A binder for this Bet v I/major latex protein domain from rosids faces a chemically mixed site, where aromatic and aliphatic side chains lie among hydroxyls, amides and charges. Covering nonpolar surface is generally favorable, but each polar group taken out of water needs a new partner. Every structure and outcome here is computed, with binding judged from how well modelled complexes fit together, and nothing is measured.

The target sequence: MCVTIFTQEFNTSVSPTKLFNALILDSHNLVPKLVPQSIKSIEFIQGDGGLGSIKQTNFPEGSYFKYLKHKIDDLDADNLMCKFTLIEGGVLGDKLESISYEVKMEASGSGSGSVCKMTSHYHTKGEFVIKEGGINDGKDKALGLYKLVEEYLLANPNVYA

The starting binder, a helical protein of 63 residues: GKRKEFYGLFLLLTPQEAFALRDIFVEQIIEANEDEGITEEEAEEIFEEEFERQQETLREAIQ

Computed backbone of the complex, before any changes:
């Protein structure tokens, strides 16, 4: 088994607490609302979101993958940190055992915004090697769910206040 | 109609993650279409089309 590690940062003018509340604590409600055509539902099938909880993401009918299950490995709301692991579904199979994530949000050094640091650990099986496909993979910057939530929070300044 | 989309999963991944996992996605596409017998090249095209669809949708939603 081999481990490949990626680290990425996202900078925003949204406060760290609002960002954490939306992306981490309430994402199971918010995400299906923002992109129902892409995410059918997110629900806790075990626990209520704290340590040891299991969160299942369900994709709409017709998707290549039906679901993902993530386990909450650590949740520290006071320090705006969450660790969670993809334990079932999606890309997991005979080549990839799991993906563990650590997300930490901090106040921007120069203002009221945030820096979100995301680290992922890919646990591979057998001879499979993650293609660390060069920096060009980030040049078009898939804005991802992160940018969509940012836009929502900027347009709705009173939520998660 | 045809309902073969990765869109939700690509929304949850960063671009770097999606491309780092390209070979896994391609193999999953082939497995999901084993009755049709698609080639690796066809699966690569589907992967890239799905990723581009996600990018277009995000650009529109963020406008």
């Amino acid at each position: 088994m081999c481990v490949t590690i990626f680290t990425q940062e996202f900078n925003t003018s949204v406060s760290p607490t609002k960002l954490f509340n939306a992306l981490i604590l309430d994402s199971h409600n918010l995400v299906p609302k923002l992109v129902p055509q892409s995410i059918k539902s997110i629900e806790f099938i075990q626990g209520d979101g704290g340590l040891g909880s299991i969160k299942q993401t369900n994709f709409p009918e017709g998707s290549y993958f039906k679901y993902l299950k993530h386990k909450i490995d650590d949740l520290d709301a006071d320090n705006l940190m969450c660790k969670f692991t993809l334990i079932e579904g999606g890309v997991l199979g005979d080549k990839l055992e799991s993906i563990s994530y650590e997300v930490k949000m901090e106040a921007s050094g120069s203002g009221s915004g945030s820096v979100c640091k995301m680290t992922s650990h890919y646990h591979t099986k057998g001879e499979f090697v993650i293609k660390e496909g060069g920096i060009n993979d980030g040049k078009d910057k898939a804005l991802g769910l992160y940018k969509l939530v940012e836009e929502y929070l900027l347009a709705n300044p009173n939520v998660y206040a | 109609g045809k309902r073969k989309e990765f869109y939700g999963l690509f929304l949850l991944l960063t671009p770097q993650e999606a491309f780092a996992l390209r070979d896994i996605f391609v193999e999953q596409i082939i497995e999901a279409n084993e009755d049709e017998g698609i080639t690796e090249e066809e699966a690569e095209e589907i992967f890239e089309e799905e990723f581009e669809r996600q990018q277009e949708t995000l650009r529109e939603a963020i406008q």

Substitutions are always in the binder, and target residues are labelled as such. Each variant is made from, and compared with, the best design so far, initially the starting binder.

The first variant is Phe6Trp + Asn33Gly. Phe6 rests against target Tyr64 and Phe65, while Asn33 only grazes that tyrosine. Predicted binding is essentially unchanged, so the starting design stays. Trp6 keeps only the tyrosine contact and Gly33 has no steady partner, suggesting some tolerance at both positions.

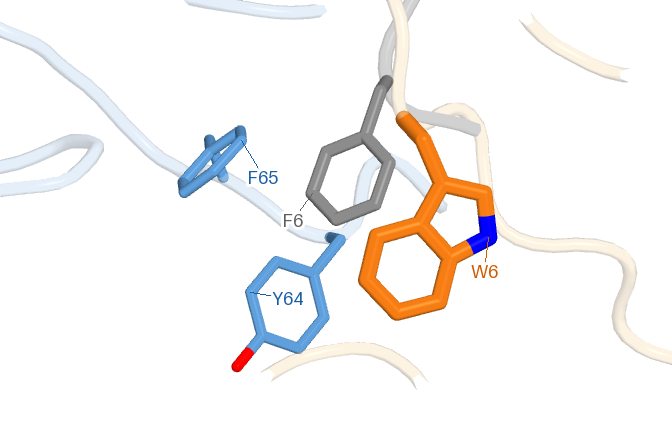
Phe6Trp near target Tyr64 and Phe65, with the old side chain gray, the new one orange and target residues blue. Dashes in these pictures mark polar contacts in a single prediction; the description keeps to bonds found in a majority of the models.

In Lys4Gln + Glu17Thr + Phe25Ile + Ala32Leu, the original Lys4 and Ala32 touch target Tyr64, Glu17 hydrogen-bonds to target Tyr101 and Tyr122, and Phe25 meets target Phe65 and Val91. The prediction hardly moves. Gln4 loses its contact, Leu32 keeps its own, and Ile25 holds only the valine. Thr17 still hydrogen-bonds to target Tyr122, so its hydroxyl may partly replace the carboxylate.

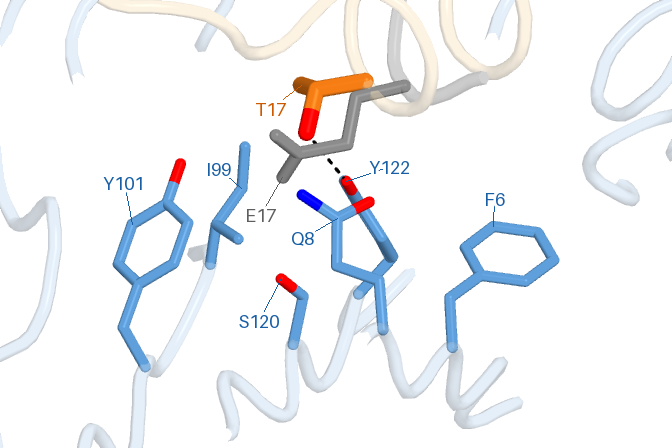
Glu17Thr with target Tyr101, Ser120 and Tyr122.

Thr57His replaces a third-helix residue that brushes target Gln37. Neither gain nor loss is predicted. His57 finds no lasting contact, so this position probably contributes little.

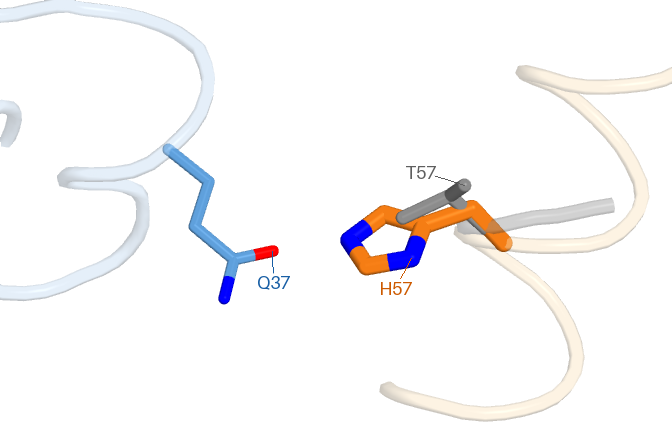
Thr57His beside target Gln37.

Ile62Phe alters a side chain near the binder's C-terminus that lies against target Lys147. Predicted binding stays level. The ring instead meets target Leu148, Glu151 and Tyr152, apparently trading one patch for another of similar value.

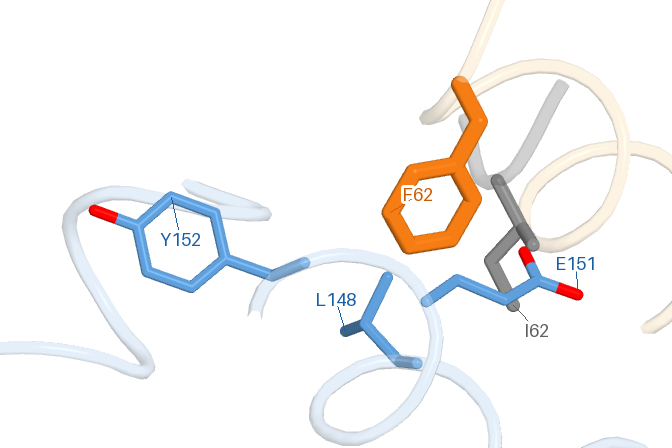
Ile62Phe with target Leu148, Glu151 and Tyr152, the old binder overlaid on the new pose.

Pro15Tyr + Glu17Ile changes the start of the second helix, where Pro15 touches target Lys141 and Ala142 and Glu17 bonds to the two target tyrosines. The pair is predicted to impair binding and is dropped. Tyr15 retains only the lysine contact. Ile17 lies against target Phe6 and Tyr122 but cannot accept hydrogen bonds, which may leave the tyrosine hydroxyls unpaired. Either substitution could be responsible.

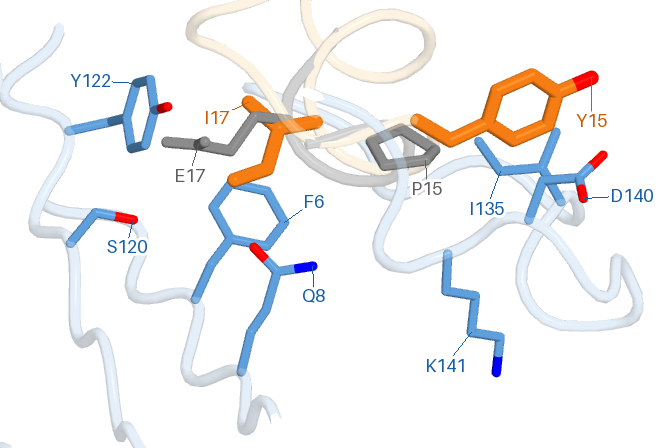
Glu17Ile and Pro15Tyr with target Phe6, Tyr122 and Lys141.

Phe6Met + Glu17Phe + Glu27Asp + Ile62His revisits the residues facing target Tyr64 and Phe65, the tyrosine pair and Lys147, and includes Glu27, which forms a salt bridge with target Lys95. The result is a predicted loss. Asp27 preserves the bridge, Met6 keeps only target Tyr64, and His62 shifts to target Leu148 and Glu151. Phe17 makes no hydrogen bonds, again a plausible cause, though not an isolated one.

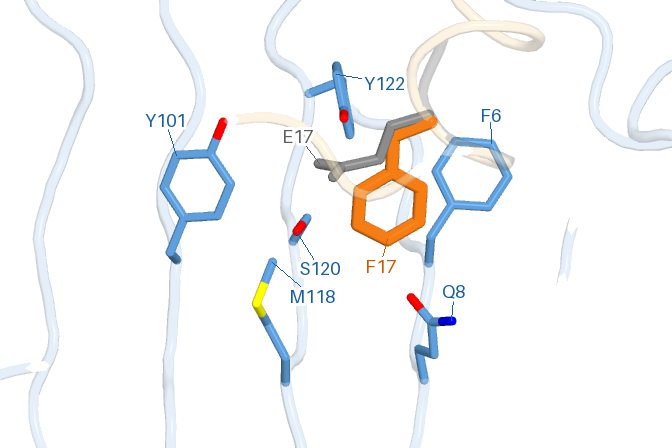
Glu17Phe among target Phe6, Tyr101 and Tyr122.

Lys4Met + Ile62Arg exchanges residues touching target Tyr64 and Lys147, respectively. Binding is predicted to be much the same. Both contacts persist, although Arg62 puts a positive charge near the lysine. These long side chains can perhaps keep their charged tips in water.

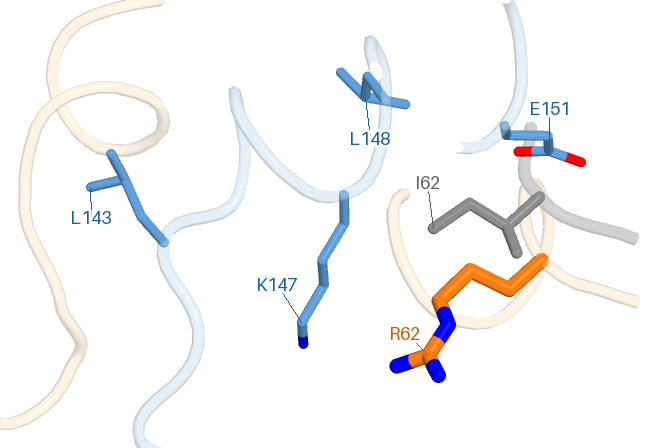
Ile62Arg near target Lys147, Leu148 and Glu151.

Next comes Leu11Gly + Glu17Phe + Asp23Leu + Phe25Tyr. Leu11, in the first helix, nestles against target Val35, Gly144 and Leu145, and Asp23 pairs with target Lys131. Glu17 and Phe25 have their original partners. The predicted loss is large, and the binder has no reliable placement from which to read contacts. Removing a nonpolar anchor, hydrogen bonds and a salt bridge together is probably too much.

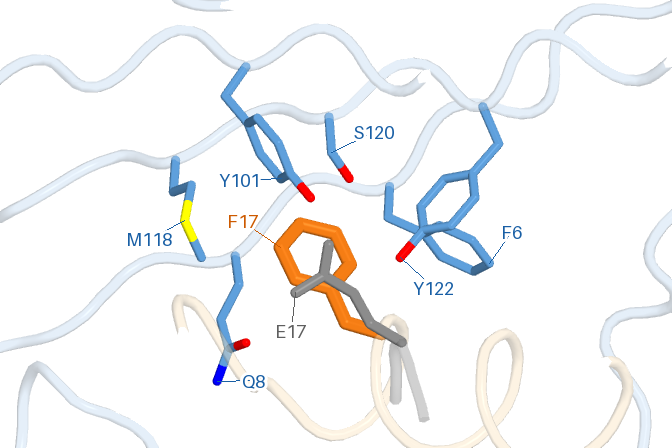
Glu17Phe with target Tyr101, Ser120 and Tyr122.

Glu5Leu + Pro15Lys replaces a loop residue whose backbone hydrogen-bonds to target Tyr64, and the proline beside target Lys141 and Ala142. No clear change is predicted. Leu5 packs against the tyrosine instead, and Lys15 reaches target Ile135. Proline therefore seems dispensable, which adds to the suspicion on Ile17 in the earlier pair.

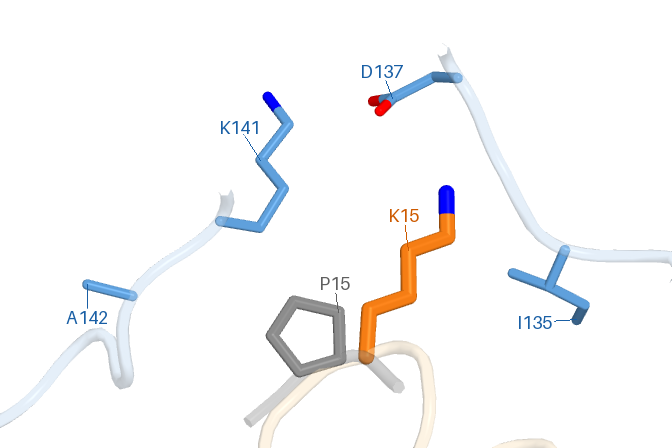
Pro15Lys with target Ile135, Lys141 and Ala142.

In Arg3Lys + Thr14Asp + Gln16His + Ile62Leu, Arg3 originally skims target Gly62, Thr14 and Gln16 contact target Gln8, and Ile62 meets target Lys147. This too is predicted to be neutral. Lys3 remains marginal, Asp14 moves to target Met118 and Tyr146, His16 to target Ile135, and Leu62 to target Leu143, Leu148 and Glu151. The new contacts may simply offset the old.

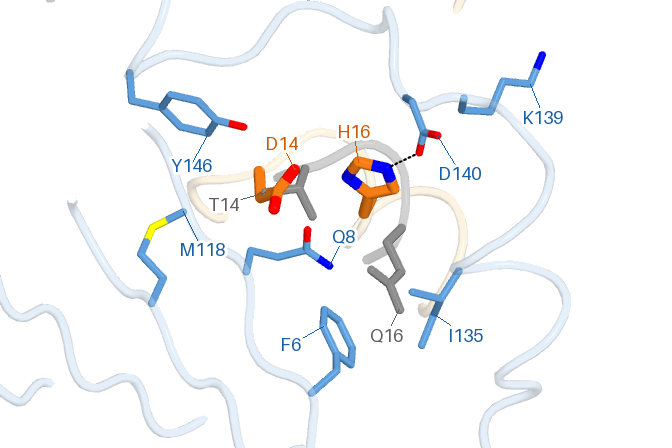
Gln16His and Thr14Asp with target Gln8, Met118, Ile135 and Tyr146.

Lys4Arg + Glu5Thr changes neighbors that meet target Tyr64, through packing and a backbone hydrogen bond respectively. It brings a predicted gain and becomes the best design so far. Arg4 keeps the packing, while the Thr5 backbone bonds to both target Gly62 and Tyr64. Elsewhere, binder Arg22 gains a salt bridge with target Asp137. Better alignment of the two loops may explain the gain, but neither substitution is tested alone.

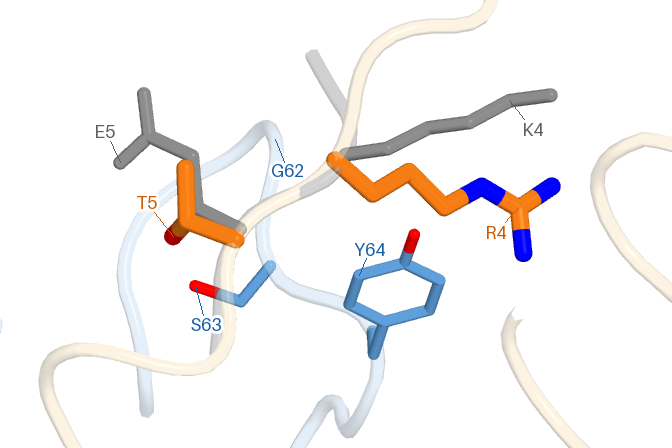
Glu5Thr and Lys4Arg along target Gly62, Ser63 and Tyr64.

On this new background comes Arg3Lys + Thr5Lys + Phe6Val + Gln16Ile. The first three original residues line the target loop from Gly62 to Phe65, and Gln16 touches target Gln8, Ile135, Gly138 and Lys139. The combination is predicted to impair binding severely. Ile16 keeps those neighbors, but Lys3 loses contact, Lys5 lacks the backbone bonds and Val6 scarcely reaches target Tyr64. Arg4 also lets go, so a loosened N-terminal loop is the likely problem.

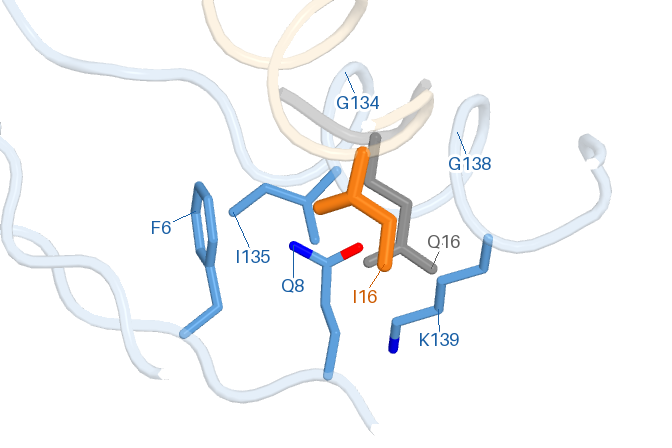
Gln16Ile with target Gln8, Ile135, Gly138 and Lys139.

Tyr7Asn replaces a first-helix ring that makes only glancing contact with target Ser38. This single substitution is predicted to improve binding and is carried forward. Asn7 touches the serine just as lightly, so its contacts do not explain the gain.

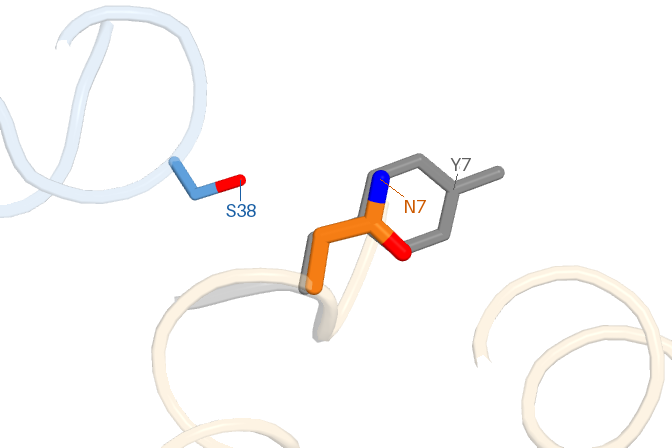
Tyr7Asn beside target Ser38.

Leu12Gln + Gln16Phe + Glu17Met + Leu21Glu follows. Leu12 touches target Phe59, Gln16 and Glu17 hydrogen-bond to target Gln8 and to Ser120 and Tyr122 respectively, and Leu21 sits against target Val91, Leu96 and Tyr122. A loss is predicted. Gln12 leaves the phenylalanine, Phe16 and Met17 offer only packing, and Glu21 bonds to target Tyr122 but abandons the aliphatic pair. Polar and nonpolar groups may now be mismatched to their surroundings.

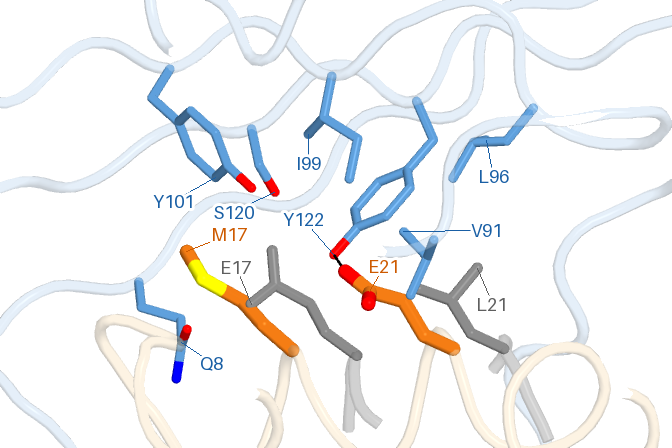
Glu17Met and Leu21Glu with target Val91, Leu96, Tyr101 and Tyr122.

Leu9Glu changes a side chain lying against target Phe59 and Phe65. It is predicted to impair binding. Glu9 stays by both rings and even hydrogen-bonds to the backbone of target Tyr64 and Phe65. Those bonds probably fail to repay the cost of taking a carboxylate out of water.

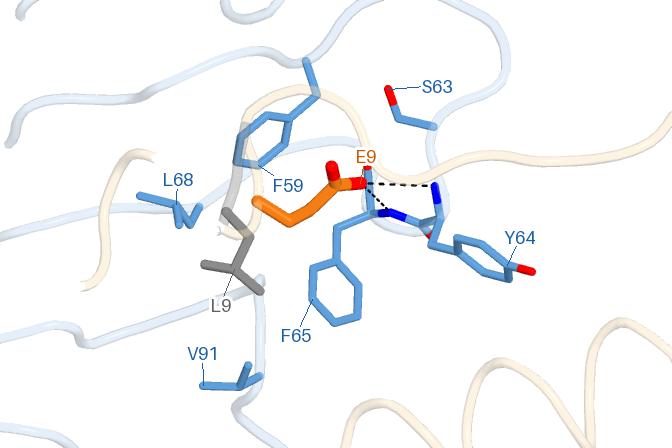
Leu9Glu with target Phe59, Tyr64 and Phe65.

In Leu11Lys + Gln16Arg, the original leucine contacts target Val35, Gly144 and Leu148, and the glutamine meets target Phe6 and Gln8. The outcome is a predicted loss. Lys11 keeps a backbone bond to target Leu145 but packs only against target Leu148, and Arg16 lacks the hydrogen bond to target Gln8. Charge may be poorly accommodated at either position.

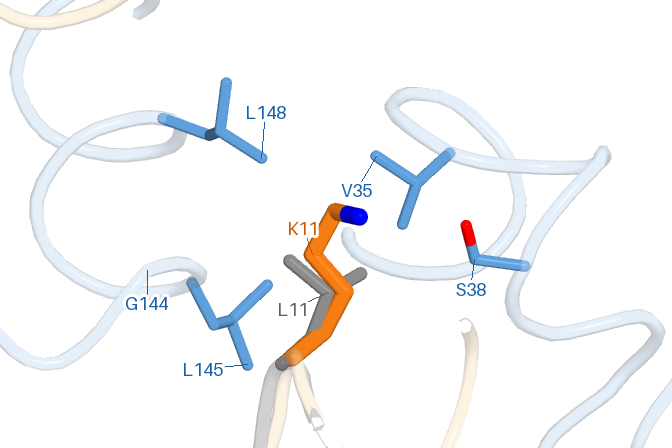
Leu11Lys with target Val35, Gly144, Leu145 and Leu148.

Leu11Met + Gln16Met + Gln28Ile + Leu58Met alters the same two positions, along with Gln28, against target Phe65, and Leu58, against target Gly144 and Leu148. Binding is predicted to improve, and all four are kept. Met11 adds target Ser38 to leucine's contacts, Met16 lies along target Gln8, Ile135, Gly138 and Lys139, Ile28 adds target Tyr64, and Met58 adds target Ala142 and Lys147. Broader nonpolar packing is the likely reason, though the credit cannot be divided.

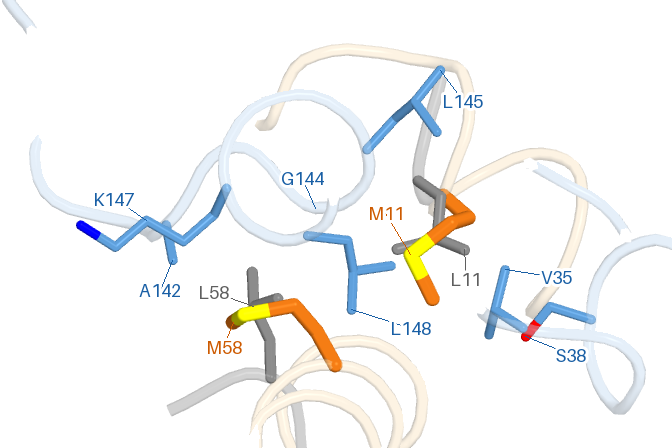
Leu11Met and Leu58Met with target Val35, Ser38, Gly144, Lys147 and Leu148.

The best design overall carries Lys4Arg + Glu5Thr + Tyr7Asn + Leu11Met + Gln16Met + Gln28Ile + Leu58Met. It shows a large predicted gain over the start and a confidently modelled interface, in which Asn7 now hydrogen-bonds to target Ser38.

Its sequence: GKRRTFNGLFMLLTPMEAFALRDIFVEIIIEANEDEGITEEEAEEIFEEEFERQQETMREAIQ

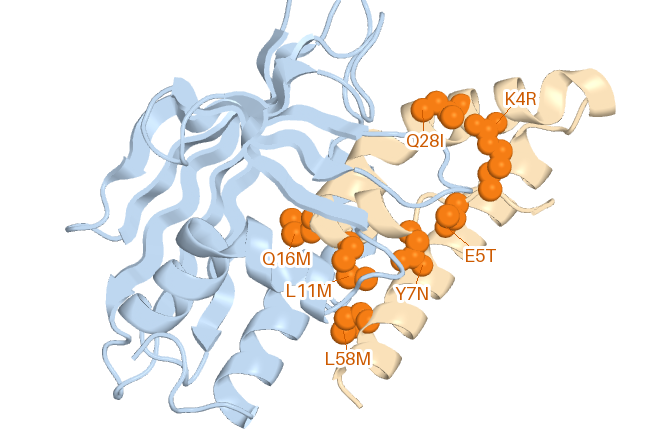
The final complex, with the target pale blue, the binder pale orange and side chains that differ from the start as orange spheres.

The predictions favor nonpolar side chains at binder positions 9, 12 and 28, against target Phe59, Tyr64 and Phe65, and at 21 and 24, near target Tyr122, Val91 and Leu96. Flexible methionines suit positions 11, 16 and 58, at least in combination. At 17 they favor a hydrogen-bonding side chain for target Tyr101 and Tyr122, since every nonpolar replacement there belongs to a variant with a predicted loss. The N-terminal loop fares best with Arg4, Thr5 and a bulky residue at 6, and asparagine is preferred to tyrosine at 7. Salt bridges from binder Arg22, Asp23 and Glu27 complete the modelled interface, while position 62 tolerates varied chemistry. The clearest thing to avoid is a negative charge at 9. With less certainty, the predictions also disfavor glycine or lysine at 11, polar replacements at 12 and 21, and changes that loosen the binder's hold on the target loop around Tyr64.